Scientist: The target is a DUF1801 domain-containing protein from a Planctomycetaceae bacterium: MPTKKRPVKSAASEQPKRCEHDDSAAVSKYLEETDHPMKSVMESIRSAIVKSDRRITEGIKWNSPSFYLCGWFATMNLRSKESIVLVLHHGAKVKKESRLSETINDPSKLLKWLAADRATITFTSAEDFTKRRKALIAVIKQWADYQFASAQQV

The starting binder is a nanobody, numbered sequentially along its chain: QVQLQESGGGSVQAGGSLRLSCVASGSFSKIYSMDWYRQAPGKQRELVAGISFYGGTQYGDFVKGRFTISRDNAKNTVYLQMDSLKPEDTAVYYCAAAIFTRGGRLERYWGHGTQVTVSS

Modelled complex:
Amino acid sequence: MPTKKRPVKSAASEQPKRCEHDDSAAVSKYLEETDHPMKSVMESIRSAIVKSDRRITEGIKWNSPSFYLCGWFATMNLRSKESIVLVLHHGAKVKKESRLSETINDPSKLLKWLAADRATITFTSAEDFTKRRKALIAVIKQWADYQFASAQQV
Amino acid sequence: QVQLQESGGGSVQAGGSLRLSCVASGSFSKIYSMDWYRQAPGKQRELVAGISFYGGTQYGDFVKGRFTISRDNAKNTVYLQMDSLKPEDTAVYYCAAAIFTRGGRLERYWGHGTQVTVSS
Repeated sequence: MPTKKRPVKSAASEQPKRCEHDDSAAVSKYLEETDHPMKSVMESIRSAIVKSDRRITEGIKWNSPSFYLCGWFATMNLRSKESIVLVLHHGAKVKKESRLSETINDPSKLLKWLAADRATITFTSAEDFTKRRKALIAVIKQWADYQFASAQQV
Repeated sequence: QVQLQESGGGSVQAGGSLRLSCVASGSFSKIYSMDWYRQAPGKQRELVAGISFYGGTQYGDFVKGRFTISRDNAKNTVYLQMDSLKPEDTAVYYCAAAIFTRGGRLERYWGHGTQVTVSS
């Protein structure tokens, strides 16, 4: 008898399955359990991103706190104990001939562009985050709008 | 093809107001964003304001609440209300837009510019 894949619970489930890209509890547990000296700054960044656009959800992807809107678009890199690097991206799929780096308005030069559709922001302290919070929100709102607009081109 | 048409430029005295308009026309799928830039003689082009048709606005630091960007999506038009104008606001103001073409690529377009002159 061939092995059957597990049946999908589709109707009137008593407890809905957690979606990996809409799982705030998993992110909260990850941050609660992390032993990073900048944990409070991680929570501040998380809150700013999620609150910037109600369509944004969060989850754990690539073993890291990550943010989703029609695809994963942002991930915290927590390998350094002296900083938090937020990576903005377009998931695993590369859009040909992207002009995103020419389109995102970033007058304070918050972003370090690594590719046409990939950039980083490095936060070194709570004060650094506070100074740049408005710029972060403005970039996230634009990136989120790009995610949504790009998904509608299919 | 896509065209951007600016209007509303001109001369005003310091403290005065102007309203710029930019209309996008032509063959395209969807506008992602529309922006205003300016360039004064001998200076680099700089962002004045930008607006996403799905979300928020961005302003250059020098604006300090004096200008307001808005949009009318039905008319593919963006506006820049400029209040409390100063002589240092004198520049050519350019409309720019990022637009998804029929092939799904995001392309960037520029208008020809409109002169704004603020005298003391």

Colleague: Every structure here, and every gain, loss or tie in binding, is computed rather than measured.

Scientist: What does Y54R+Y59E do to the starting binder?

Colleague: Both are in CDR2. Y54 rests against target D145 and F148 and hydrogen-bonds to Q152, while Y59 grazes target P107. Predicted affinity decreases, so the start remains the baseline. No reliable pose emerges; losing the ring at 54 may matter, but the mutations can't be separated.

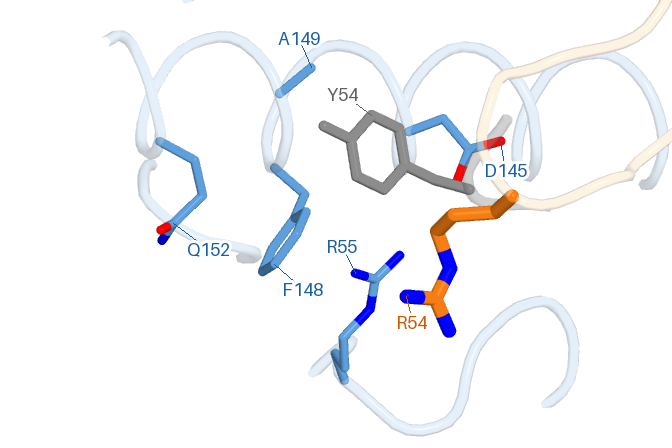
Y54R, with the old side chain gray, the new one orange, and target residues including D145, F148 and Q152 blue. Throughout, dashed lines are the polar contacts of just the one model drawn; only those that persist from model to model count as bonds in the text.

Scientist: What about Y54F+R108E?

Colleague: Y54 loses its hydroxyl beside target Q152. R108, in CDR3, lies against target E102 and hydrogen-bonds to its backbone. Predicted binding is far weaker. The pose is uncertain, though a glutamate placed near E102 could be repelled.

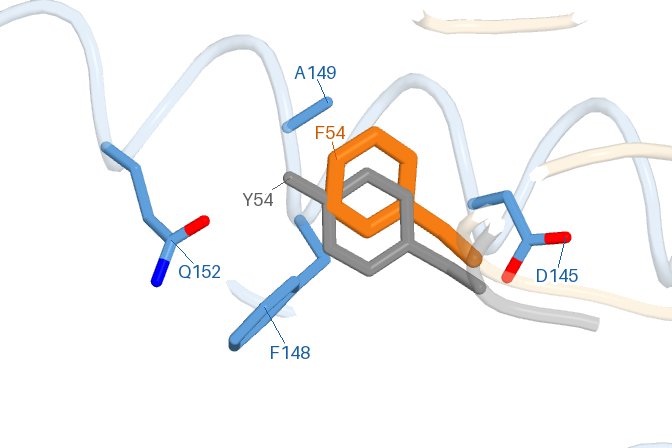
Y54F overlaid on the baseline pose, near target D145, F148 and Q152.

Scientist: And K30T+F100H?

Colleague: K30, in CDR1, only brushes target Q152 and Q153. F100, in CDR3, sits against target Y146, A149, S150 and Q153. Predicted affinity falls sharply, with no dependable pose. I suspect the smaller, more polar histidine suits that patch poorly, but K30T may contribute.

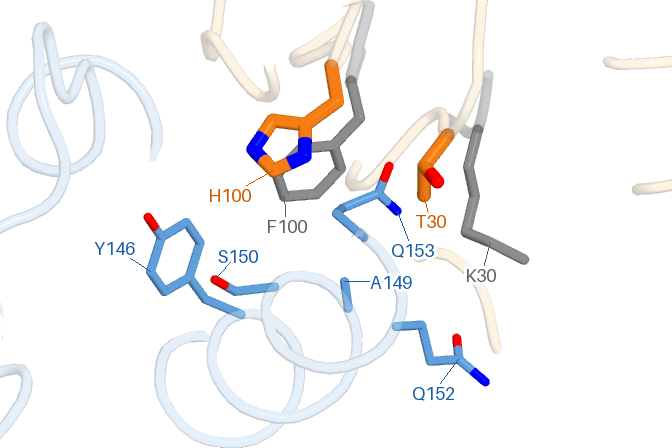
K30T+F100H overlaid on the baseline pose, with target Y146, A149, S150, Q152 and Q153.

Scientist: What happens with R108H alone?

Colleague: It replaces the arginine bonded to the backbone of target E102, and is predicted to impair binding. The complex can't be modelled confidently, but histidine may be too short to make that bond, and it is mostly uncharged.

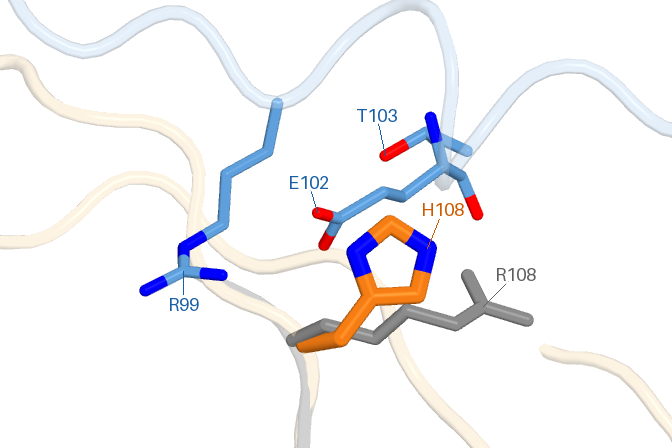
R108H placed on the baseline pose, beside target R99, E102 and T103.

Scientist: How does G56N+R108K fare?

Colleague: G56, in CDR2, scarcely reaches target D145, and R108 is again the partner of target E102. Predicted affinity increases, making this the baseline. N56 leans on target K141 and hydrogen-bonds to D145, while K108 keeps the backbone bond. Binder A98 loses contact with target T103, as does binder F100 with target Y146. The asparagine's contacts plausibly outweigh those losses, although neither mutation is tested alone.

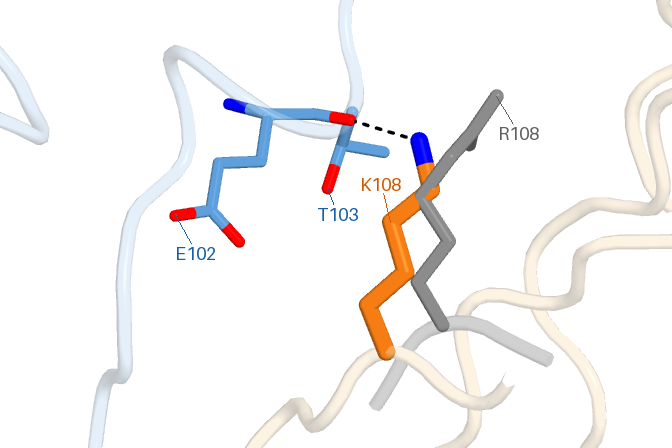
R108K beside target E102 and T103.

Scientist: On that baseline, what does D35T do?

Colleague: D35, in CDR1, hydrogen-bonds to target N105. The design is superior by the score, so T35 is carried forward. Threonine hardly meets N105 in this model, but the A98 and F100 contacts return, and binder framework residue L47 gains target P107. Removing a charge here may let the surrounding surfaces fit more closely.

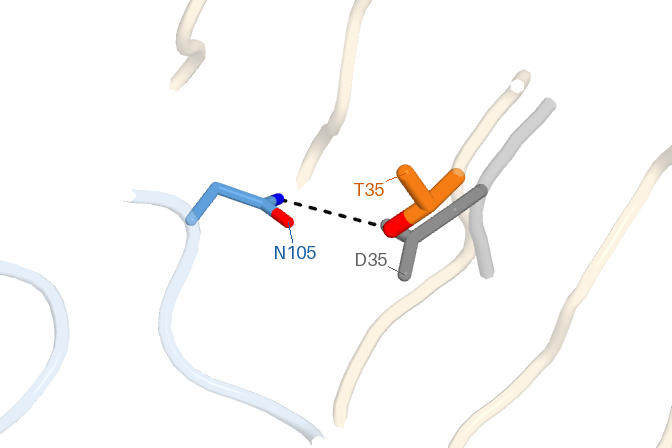
D35T next to target N105.

Scientist: What about T35Y+E107R?

Colleague: T35 lies at the edge of contact with target N105, and E107, in CDR3, forms a salt bridge with target R99. Predicted binding is much weaker, and no trustworthy pose results. Arginine would face a like charge, and tyrosine may crowd position 35; either could be responsible.

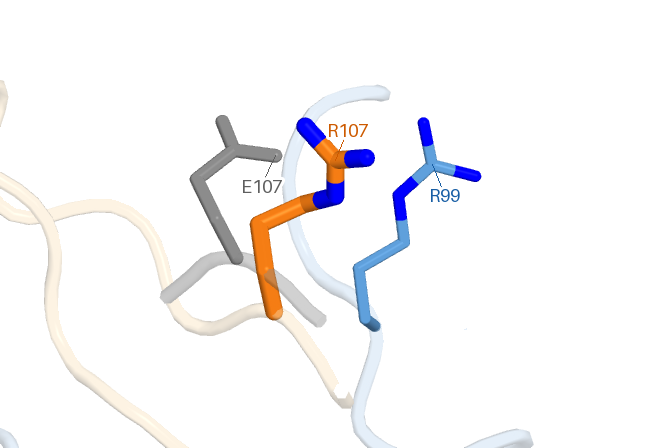
E107R near target R99.

Scientist: And E107W by itself?

Colleague: This also replaces the glutamate paired with target R99. Predicted affinity is essentially unchanged, and the baseline keeps E107. Tryptophan lies against R99, and binder R105 picks up contact with target E97. That packing may compensate for the salt bridge, which appears replaceable.

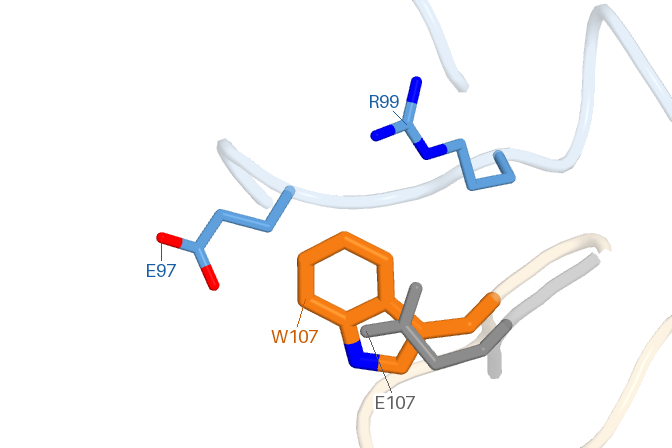
E107W with target E97 and R99.

Scientist: What comes of F100S+K108R?

Colleague: F100 covers target Y146, A149, S150 and Q153, while K108 bonds to the backbone of target E102. The pair is predicted to impair binding severely, leaving the pose unresolved. Arginine at 108 already makes that bond in the starting design, so exchanging a large ring for a small serine is the likelier cause.

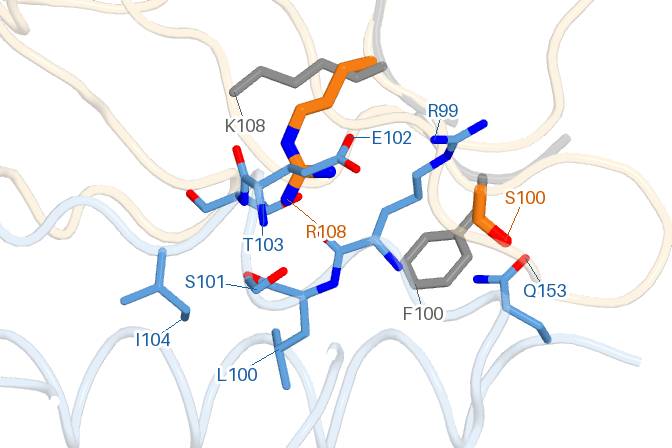
F100S+K108R overlaid on the baseline pose, with target residues including R99, E102, T103 and Q153.

Scientist: How about Y32Q+A98M?

Colleague: Y32, in CDR1, contacts target T103, D145 and Y146 and hydrogen-bonds to the Q142 backbone. A98, in CDR3, also touches T103. This design is far inferior by the score. Q32 retains only Y146, while M98 reaches target R99, E102 and T103. Elsewhere, binder L47 loses target P107, binder F100 loses Y146, and K108 loses its backbone bond. The missing ring may leave a gap, or methionine may wedge the surfaces apart.

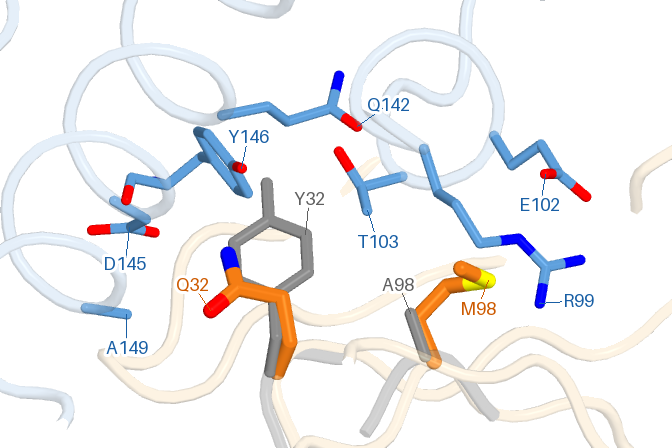
Y32Q+A98M among target residues including T103, Q142, D145 and Y146.

Scientist: What does K30R do?

Colleague: The lysine makes only glancing contact with target Q152 and Q153. Predicted affinity rises, and R30 joins the baseline. Arginine hydrogen-bonds to the backbone of target A149 and rests on Q152. Its longer reach and additional donors probably help it find a carbonyl near the end of that helix.

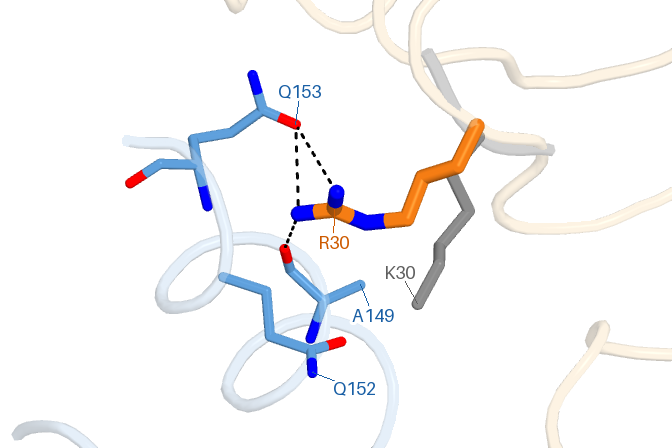
K30R beside target A149, Q152 and Q153.

Scientist: And F100Y?

Colleague: That adds a hydroxyl to the ring lying on target Y146, A149, S150 and Q153. Predicted affinity decreases greatly. Y100 keeps only Q153, and binder L47 loses target P107. There are gains: binder Y32 contacts A149 and bonds to the Y146 backbone, and the backbone of binder L106 bonds to target R99. They apparently can't make up for a ring displaced from a site with little room for a hydroxyl.

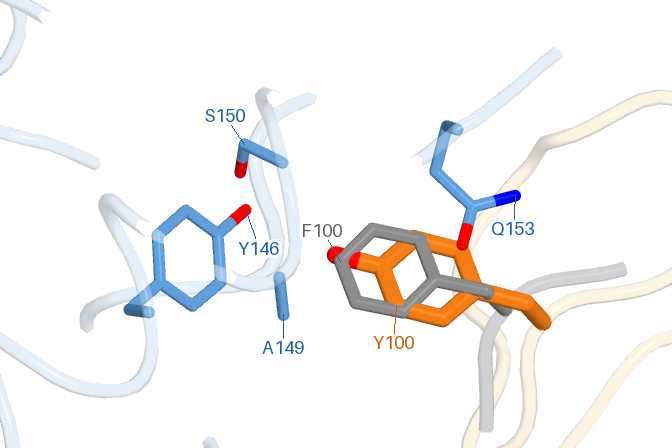
F100Y with target Y146, A149, S150 and Q153.

Scientist: What about N56Q?

Colleague: N56 touches target K141 and hydrogen-bonds to D145. With glutamine, predicted binding is far weaker. The K141 contact survives but the hydrogen bond doesn't, suggesting that the extra methylene carries the amide out of position.

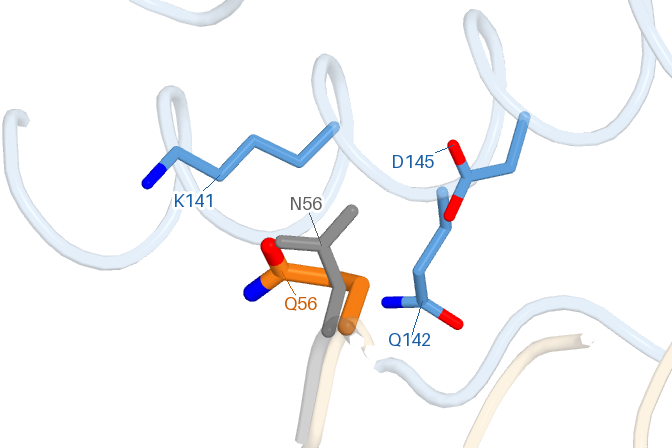
N56Q near target K141, Q142 and D145.

Scientist: And N56R?

Colleague: It replaces the same asparagine between target K141 and D145. Predicted affinity falls steeply, and the binder has no clear placement. Although arginine could in principle pair with D145, it is probably too long here, and K141 may repel it.

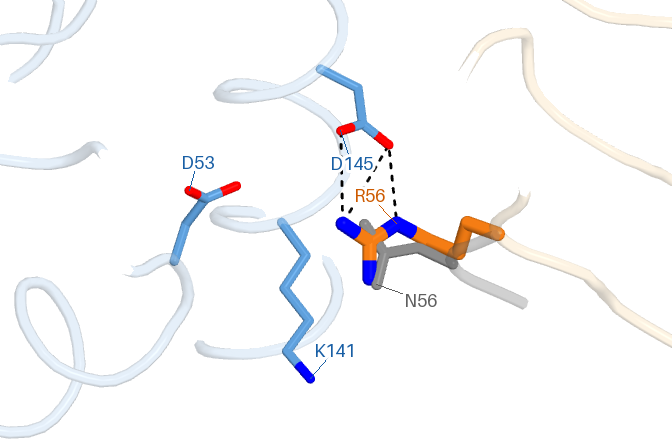
N56R with target D53, K141 and D145.

Scientist: What does Y54F do alone?

Colleague: In the current baseline, Y54 lies against target D145, F148 and A149. The design is inferior by the score. F54 keeps D145 and F148 but loses A149, and a hydrogen bond that binder T35 now makes to target N105 disappears. The hydroxyl may help seat the loop, though the contacts don't show how.

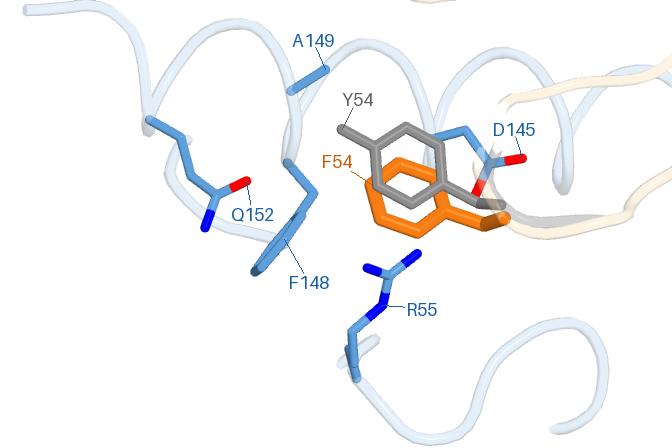
Y54F beside target residues including D145, F148 and A149.

Scientist: How does L106Y fare?

Colleague: L106, in CDR3, fits against target R99 and Y146. Tyrosine is predicted to impair binding greatly. Without a credible pose, I can only infer that the longer, rigid ring overfills the space leucine occupies.

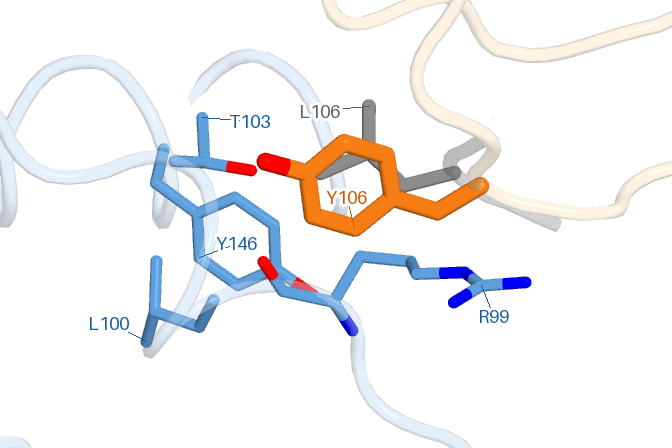
L106Y overlaid on the baseline pose, among target R99, L100, T103 and Y146.

Scientist: What about G50D+S52Q?

Colleague: Both are in CDR2. G50 just skims target N105, while S52 touches and hydrogen-bonds to target D145. Predicted binding is much weaker, with no convincing pose. Both mutations add bulk and one adds charge, so crowding or a buried carboxylate could explain it.

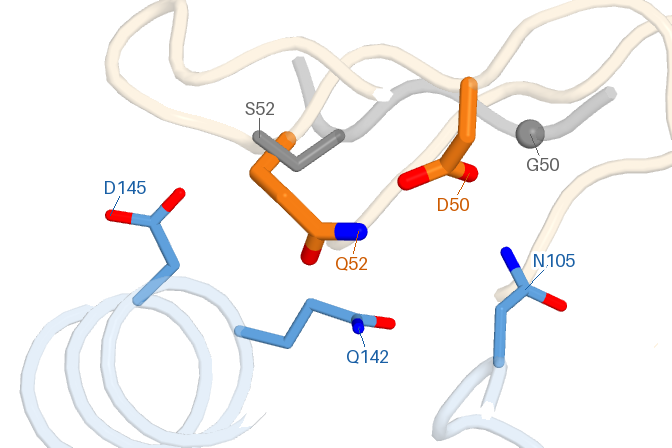
G50D+S52Q near target N105, Q142 and D145.

Scientist: And R30H+Y59L?

Colleague: R30 bonds to the backbone of target A149 and rests on Q152; Y59 has only marginal contact with target P107. Predicted binding is stronger, and this becomes the baseline. H30 preserves both of arginine's interactions, L59 has no persistent target contact, and binder Y32 gains A149. The compact histidine may let CDR1 settle closer, but the contacts don't establish which mutation helps.

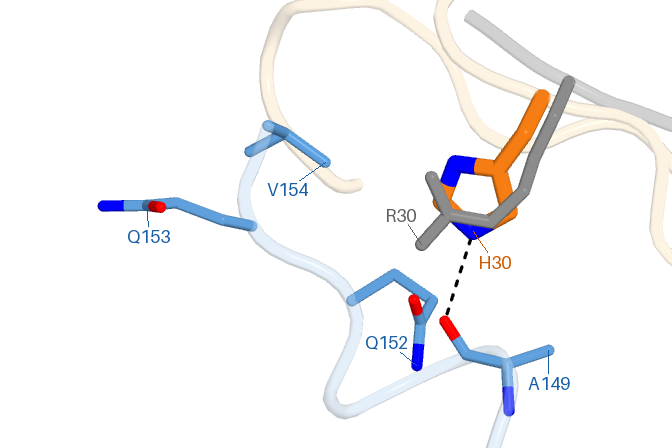
R30H with target A149, Q152, Q153 and V154.

Scientist: Which design is best overall?

Colleague: That one, K30H+D35T+G56N+Y59L+R108K relative to the start. It is far superior to the start by the score, and its interface is predicted with confidence: QVQLQESGGGSVQAGGSLRLSCVASGSFSHIYSMTWYRQAPGKQRELVAGISFYGNTQLGDFVKGRFTISRDNAKNTVYLQMDSLKPEDTAVYYCAAAIFTRGGRLEKYWGHGTQVTVSS

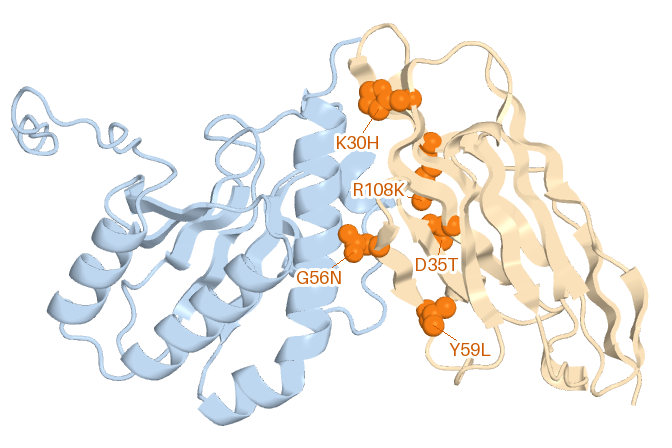
The whole final complex, with the target pale blue, the binder pale orange and side chains that differ from the start as orange spheres.

Scientist: So what does this target want from a binder?

Colleague: The predictions favor aromatic rings against the target helix running from K141 to S150. On the binder, that means phenylalanine at 100, tyrosine at 54 and probably tyrosine at 32, with leucine alongside at 106. They also favor short polar side chains, S52 and N56, hydrogen-bonding to target D145, and threonine over aspartate at binder 35, facing target N105.

Hydrogen-bond donors to the target backbone suit two more binder positions: histidine or arginine at 30 for target A149, and lysine or arginine at 108 for target E102. Binder 107 can meet target R99 with either glutamate or tryptophan.

The models argue against tyrosine at 100 or 106, longer side chains at 56, phenylalanine at 54 and histidine at 108. Less certainly, because the evidence comes from paired mutations, they disfavor smaller polar residues at 32 and 100, added bulk at 35, 50, 52 and 98, and like charges facing target R99 or E102.